# Shaping a nanobody against a Haloplanus DUF4352 protein

The starting design is a 121-residue nanobody, modelled against strands and neighbouring loops of a DUF4352 domain-containing protein from Haloplanus. Every structure and outcome here is computed rather than measured, with effects judged by scoring the predicted interface.

Target: MERRRLLTACGTAFAGLLAGCGGGGGDATAEPTAKATATETATATATATEAPTATDTATATATPGPDGPTHEVGESFTVGAEGSQIGYRITNLFRTPRIGGQANYATADGSFLIVVLELSNPQDDSISFPNNRFIAWNETQIRYLDDEASPMVADDDRIDVQSIATTTVLSDSSKSGSVVFDLDLDQSYWLRIEPTGDGGETHYVRVGPLSDVEELEGSITG

Starting nanobody: DVQLVESGGGLVQAGGSLRLSCAASGFTLSDYNMYWGRQAPGKGREWVSDIGADDGIPYYASSVKGRFTISRDNAKNTLYLQMNNLKPEDTALYYCVKVVPGGPVRASEVWGQGTQVTVSS

Co-folded model of the target and the binder:
Amino acid sequence: MERRRLLTACGTAFAGLLAGCGGGGGDATAEPTAKATATETATATATATEAPTATDTATATATPGPDGPTHEVGESFTVGAEGSQIGYRITNLFRTPRIGGQANYATADGSFLIVVLELSNPQDDSISFPNNRFIAWNETQIRYLDDEASPMVADDDRIDVQSIATTTVLSDSSKSGSVVFDLDLDQSYWLRIEPTGDGGETHYVRVGPLSDVEELEGSITG
Amino acid sequence: DVQLVESGGGLVQAGGSLRLSCAASGFTLSDYNMYWGRQAPGKGREWVSDIGADDGIPYYASSVKGRFTISRDNAKNTLYLQMNNLKPEDTALYYCVKVVPGGPVRASEVWGQGTQVTVSS
Repeated sequence: MERRRLLTACGTAFAGLLAGCGGGGGDATAEPTAKATATETATATATATEAPTATDTATATATPGPDGPTHEVGESFTVGAEGSQIGYRITNLFRTPRIGGQANYATADGSFLIVVLELSNPQDDSISFPNNRFIAWNETQIRYLDDEASPMVADDDRIDVQSIATTTVLSDSSKSGSVVFDLDLDQSYWLRIEPTGDGGETHYVRVGPLSDVEELEGSITG
Repeated sequence: DVQLVESGGGLVQAGGSLRLSCAASGFTLSDYNMYWGRQAPGKGREWVSDIGADDGIPYYASSVKGRFTISRDNAKNTLYLQMNNLKPEDTALYYCVKVVPGGPVRASEVWGQGTQVTVSS
């Protein structure tokens, strides 16, 4: 539907807005000694900073982490500067190889991650779920939600919420729902949640190794 | 002039039914996504249901799915919410809302005055 896609900013071939490396610990008050915004191409050095010690070395092995606040599953937080704030609470994470019903299902290339969340709108007008600002991320990957799989939660009896990816949250209201990513089962991820307006910090929620995420039980396919 | 006028609220016993109406004027209802929201005393606003422009695809909050049905009559330019198996938790002021796109993330809202639903136990 054109209006719903417009409201969700769907059709997001937006260039990834990775302003920095992120991938942090589960601490709510962000303090991992992450390396700066450098990504994987840096030739390693032997110091705590990105600056090499006279000779480039491959010994700088610090794992890049989030460059912003990190949160636990279940924690409520707000992203964005005043006038552009959106509230988030990740309530559950699940994985599954397939999503949908017997007659209409999708199969992941890797594994689906189902993110169940509450989206809160403190603004005085409506907001849509910002698809291009809610990313599954690690040092080597930027993954956007799966447009085809996300709405199929509605047909999946194991999942009690509808997709939030194509819908709008009214002013001063909250809406619970889900989004779906197709991710590599052998990787670890963060949810990277960026501001939609000018200003504000990027926030993170740890997913960790995808294989450690709770797998939905039950058969959904014929 | 855009107006949304809700009606059909009232007092009903738990397990009962009500049908809310929202008469729209000043615009063609099927051109816009339309919403039902509610606000219980002392609580924040809660999305209840919406129906897509043109395609008519309905969505429901989990707390009302299976009990409430959103629909519209384009010839009467009227939005409906059929509420069955009502519970005391459904007690709220119910609003009809038109959402007007303004950008990729933000949209403006036109709200009706609301119609009160009170469900006694």

Numbering runs sequentially along each chain, without an antibody scheme. In the binder's CDR3 loop, V105 and A107 pair backbone to backbone with target S128 and S126. Binder R106 forms a salt bridge with target D125, while binder E109 hydrogen bonds to target S126 and S171. From CDR2, D50 makes a salt bridge with target K175, and Y59 rests against target Q162. Binder Y35, V97 and W111 gather around target L170.

Each variant changes the binder and is compared with the reference, the best design so far.

## P104D and A107N

Together, P104D and A107N leave the score about level, so the starting design remains the reference. Position 104 only grazes target S128 with either side chain. N107 keeps the backbone bond to target S126, leans against that residue and adds a hydrogen bond to target S128. These extra contacts bring no clear predicted gain.

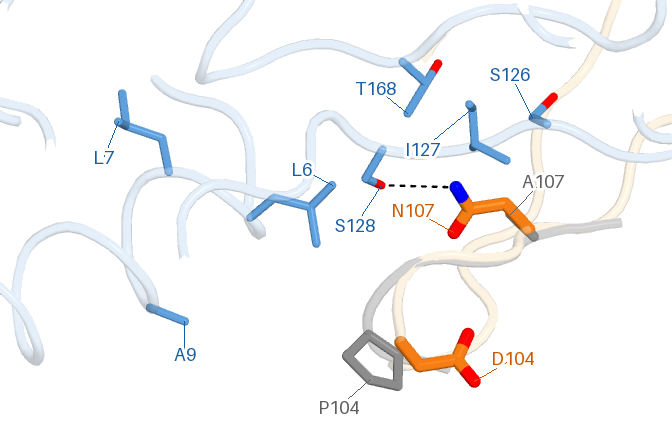
A107N and P104D near target S126, I127 and S128, with old side chains in gray, new ones in orange and target residues in blue. The close-ups each come from a single predicted structure, whose polar contacts are dashed; only those that persist from model to model count as bonds in the text.

## P58T and A107F

The variant with P58T and A107F is predicted to bind better and becomes the reference. F107 retains alanine's backbone bond and lays its ring against target S126, I127, S128 and T168. In CDR2, T58 brushes target Q162, where proline had no lasting contact. The ring plausibly helps by burying more surface, though the two changes cannot be credited separately.

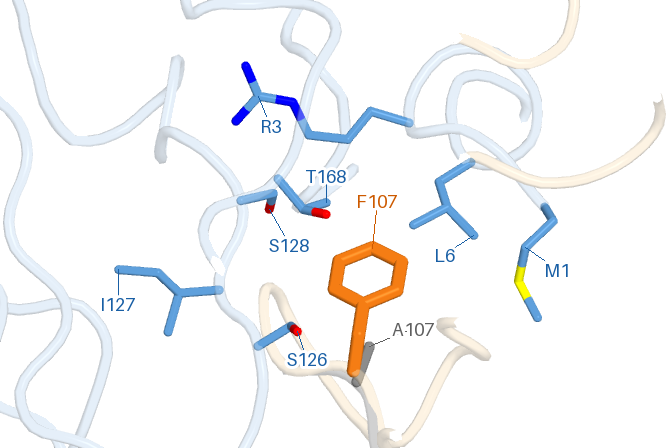
A107F beside target S126, I127, S128 and T168.

## V100Q

V100Q comes out far behind in the prediction and is dropped. This CDR3 valine has no consistent target contact, yet the glutamine variant cannot be placed reliably. Contacts do not explain the loss, though valine may support the loop's shape.

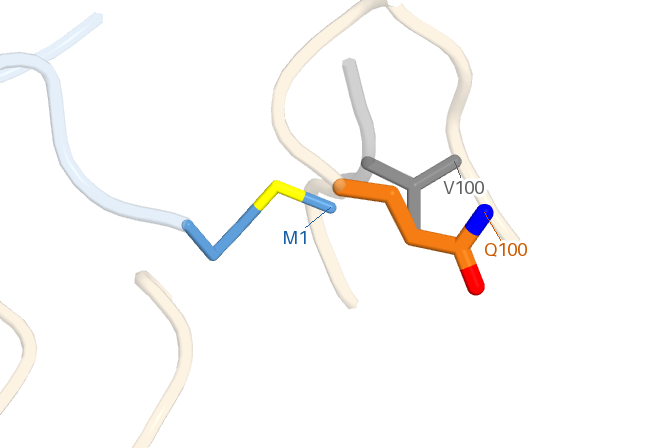
V100Q overlaid on the reference pose, near target M1.

## N33V

By the score, N33V is inferior, and the reference stands. The CDR1 asparagine skims target T166, T167 and T168, whereas valine meets target C21 in a shifted pose. Binder R45 and T58 gain hydrogen bonds, but W47, I57 and Y59 lose contacts. A polar side chain may better suit this threonine-rich stretch.

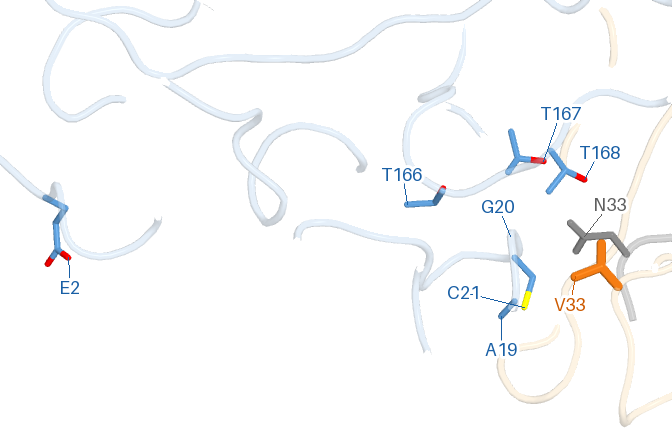
N33V with target C21, T166, T167 and T168.

## D50S

With D50S, the nanobody is predicted to bind far worse, so aspartate stays. In the reference, D50 hydrogen bonds to target T167 and pairs with the positive charge of target K175. The variant has no dependable pose. Serine is shorter and neutral, so losing the salt bridge is a likely cause.

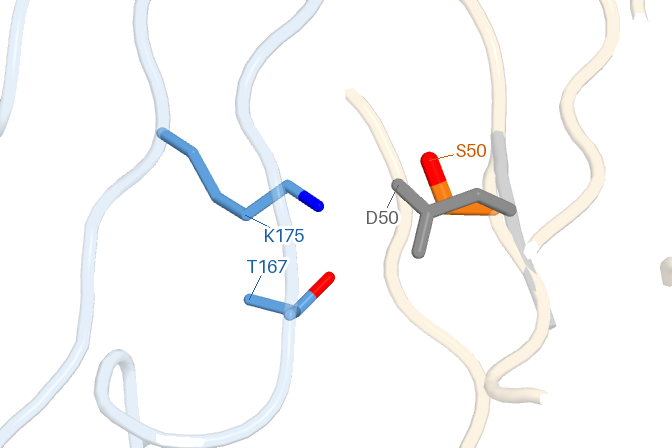
D50S superimposed on the reference pose, beside target T167 and K175.

## E109D

E109D falls far behind in the prediction and is set aside. The glutamate hydrogen bonds to both backbone and side chain of target S126 and S171, and with aspartate the binder's placement becomes uncertain. Aspartate keeps the charge but is a carbon shorter, which suggests that reach matters here.

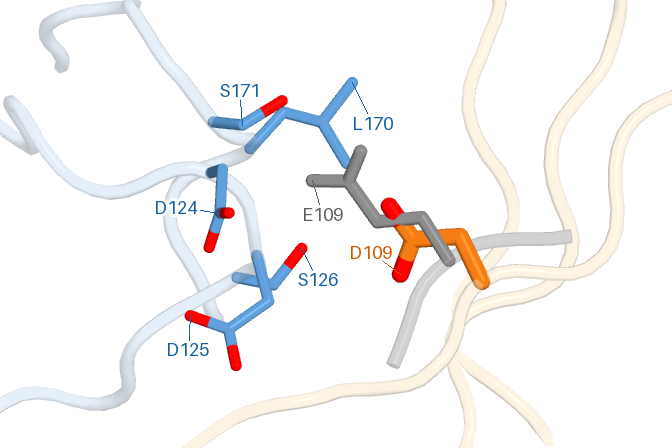
E109D laid onto the reference pose, among target D125, S126, L170 and S171.

## V99L

V99L is far superior by the score and becomes the reference. This CDR3 valine touches target S126, while leucine also reaches target T168. As the pose shifts, binder Y35 loses its hydrogen bond to target T168, and binder F107 leaves target S128. The longer hydrophobic side chain probably fills the space well enough to outweigh those losses.

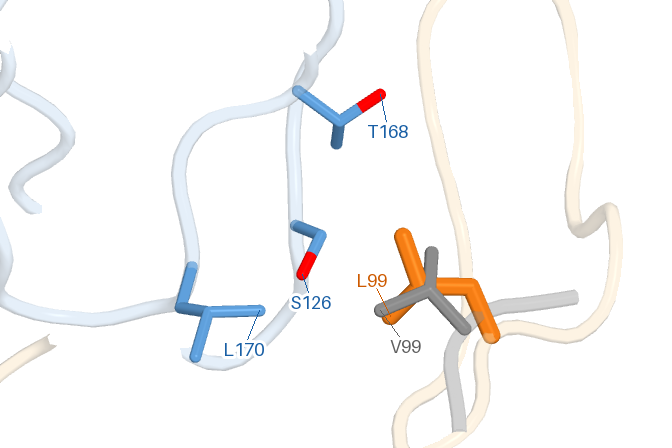
V99L with target S126, T168 and L170.

## L29F

L29F comes out ahead in the prediction and is carried forward. Neither side chain at this CDR1 position stays in contact with the target, but the pose adjusts and binder Y59 now meets target K175. Any benefit is probably indirect, perhaps through packing within the nanobody.

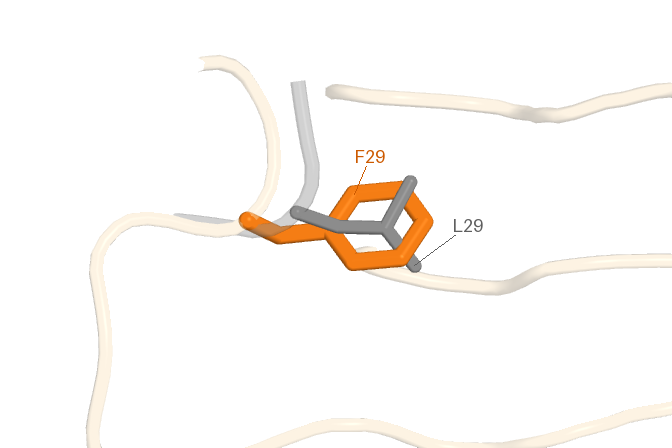
L29F with the old binder laid onto the new pose and no target residue close enough to draw.

## L99D

Predicted binding is far worse with L99D, so leucine is retained. Leucine sits against target S126 and T168, while the aspartate variant finds no convincing placement. Burying a charge is costly, and this site seems to prefer nonpolar bulk, consistent with leucine's advantage over valine.

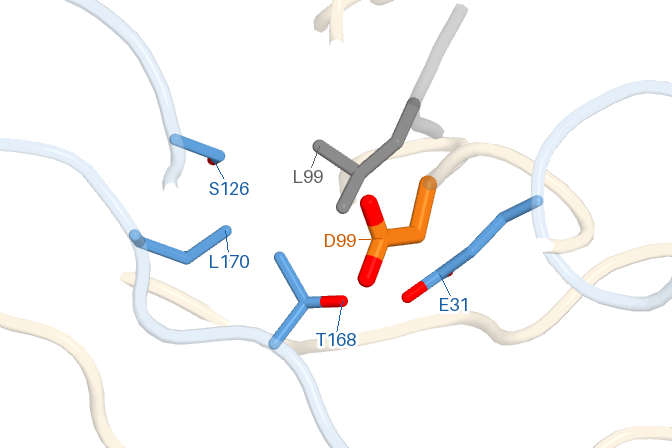
L99D overlaid on the reference pose, near target E31, S126, T168 and L170.

## Y32S and F107A

Combining Y32S with F107A gives a variant inferior by the score, and neither change is kept. Position 32 in CDR1 has no persistent target contact either way. A107 preserves the backbone bond but gives up the ring's packing against target E31, T39, S126 and T168. That is a plausible cause, although Y32S may contribute.

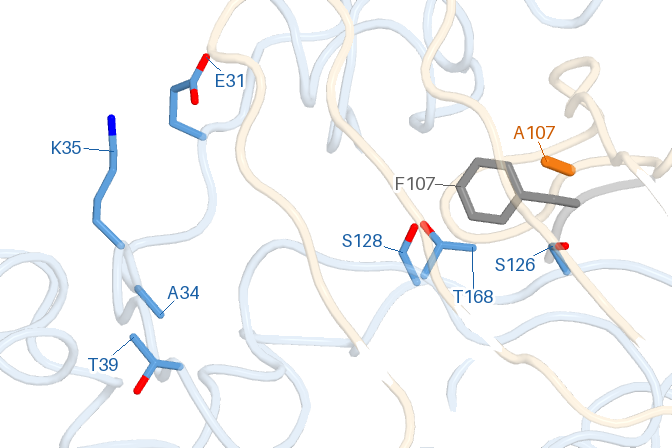
F107A with target E31, T39, S126 and T168.

## Y59N

Y59N trails the reference by a wide margin in the prediction and is discarded. The tyrosine lies against target Q162, T167 and K175 and hydrogen bonds to the backbone of target S163. Asparagine keeps only the Q162 contact, apparently too small to span this patch.

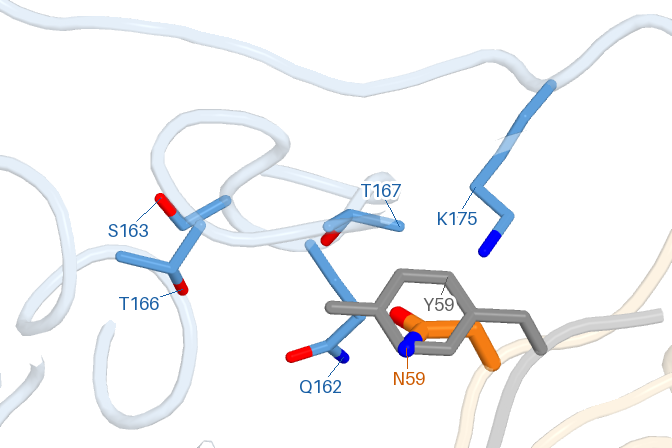
Y59N beside target Q162, S163, T167 and K175.

## I57T and R106Y

The variant carrying I57T and R106Y is predicted to bind far worse, leaving the reference unchanged. Position 57 in CDR2 touches target Q162 with either residue. At 106, tyrosine contacts target I127 and hydrogen bonds to target T196, but arginine's links to the target are gone: the D125 salt bridge, the G83 backbone hydrogen bond and the Q123 packing. That trade may be costly, but I57T could share the blame.

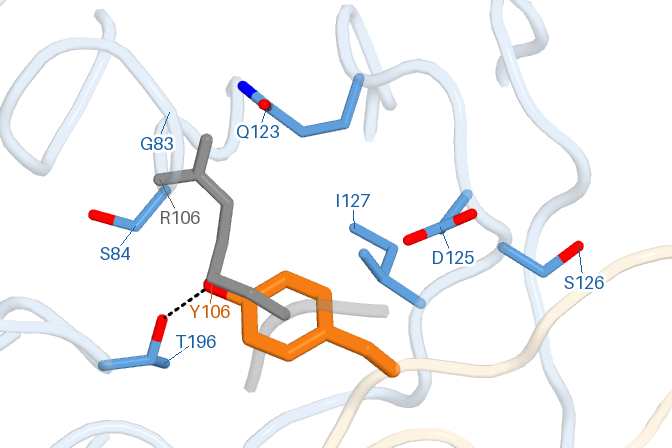
R106Y among target G83, Q123, D125, I127 and T196.

## Y59L and L99R

Y59L and L99R together are far inferior by the score and go no further. No trustworthy pose emerges. Leucine at 59 lacks the hydroxyl to bond with target S163, and arginine at 99 brings a long, charged side chain to the site against target S126 and T168. Either or both could be responsible.

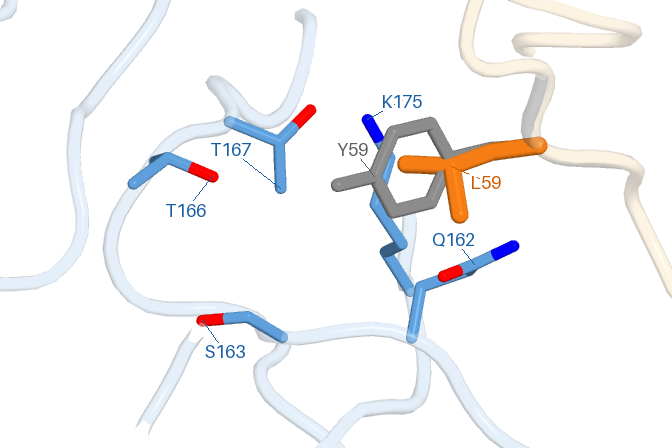
Y59L superimposed on the reference pose, near target Q162, S163, T167 and K175.

## F27Y

F27Y roughly ties with the reference in the prediction and is not adopted. The pose shifts, but neither ring at this CDR1 position steadily engages the target, so the added hydroxyl seems to matter little.

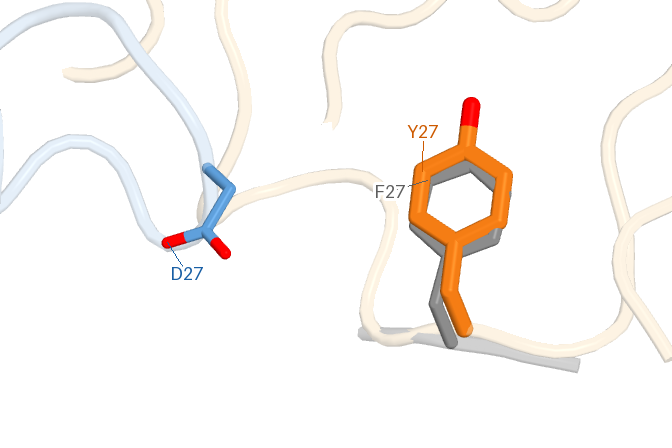
Binder F27Y near target D27.

## P101L

The prediction puts P101L far behind, and proline stays. Neither residue holds a target contact, but elsewhere in CDR3, V105 loses target P130 and E109 trades packing against target D125 for L170. Proline restricts the backbone, so it may hold the loop in a useful shape.

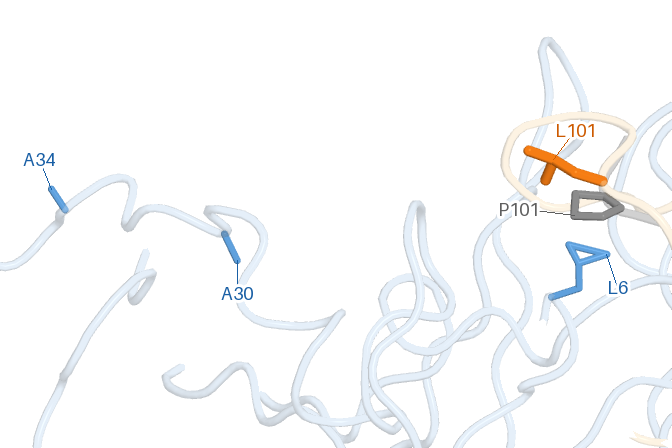
P101L with target L6, A30 and A34.

## F107H

F107H is predicted to bind far worse and is rejected. The binder adopts a different pose, in which histidine keeps neither phenylalanine's packing nor its backbone bond to target S126. Polarity alone is an incomplete explanation, since asparagine kept that bond in an earlier background. The shape and chemistry of the ring may both matter.

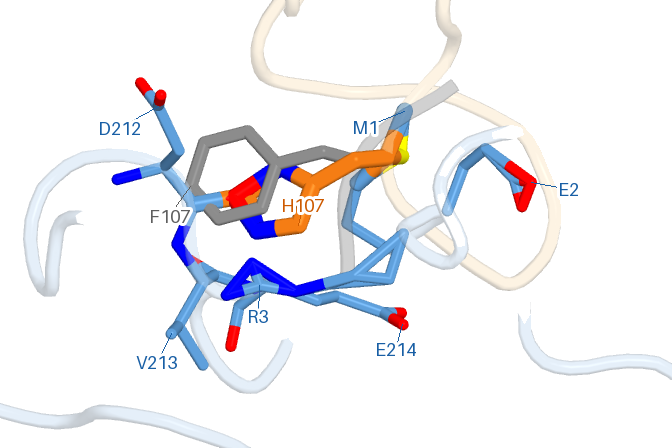
F107H with the old binder laid onto the new pose, near target M1 to R3 and D212 to E214.

## The design with L29F, P58T, V99L and A107F

The best design overall carries these four changes. It is predicted to bind far better than the start, and its interface is modelled with confidence.

Final nanobody: DVQLVESGGGLVQAGGSLRLSCAASGFTFSDYNMYWGRQAPGKGREWVSDIGADDGITYYASSVKGRFTISRDNAKNTLYLQMNNLKPEDTALYYCVKLVPGGPVRFSEVWGQGTQVTVSS

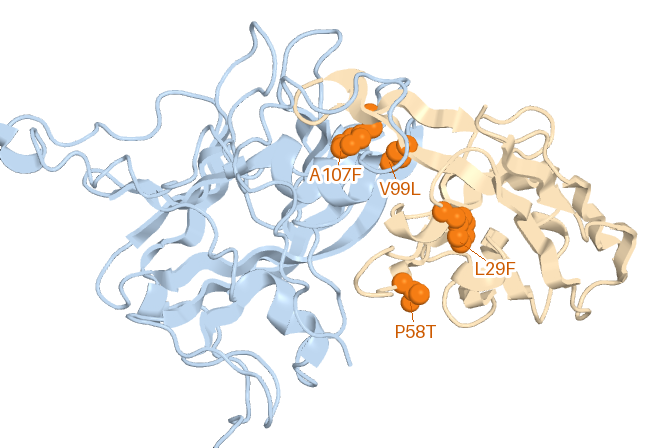
The final complex, with the target in pale blue, the binder in pale orange and side chains that differ from the start as orange spheres.

## What this target wants from a binder

The predictions favor a CDR3 whose backbone at 105 and 107 pairs with the target's S126 to S128 strand. Beside it, they favor nonpolar bulk against target S126 and T168, supplied by leucine at 99 and phenylalanine at 107.

The preferred polar anchors are glutamate at binder 109, long enough to reach target S126 and S171, aspartate at 50 facing target K175, and tyrosine at 59 spanning the patch around target Q162. Arginine at 106, opposite target D125, also looks useful, though it is only replaced alongside another change. Away from direct contact, the predictions prefer binder F29, V100 and P101, possibly for loop shape.

They disfavor shortening the anchors at 50, 59 and 109, adding a charge at 99, or placing valine at 33 or histidine at 107. Even a binder residue with no target contact can be costly to replace.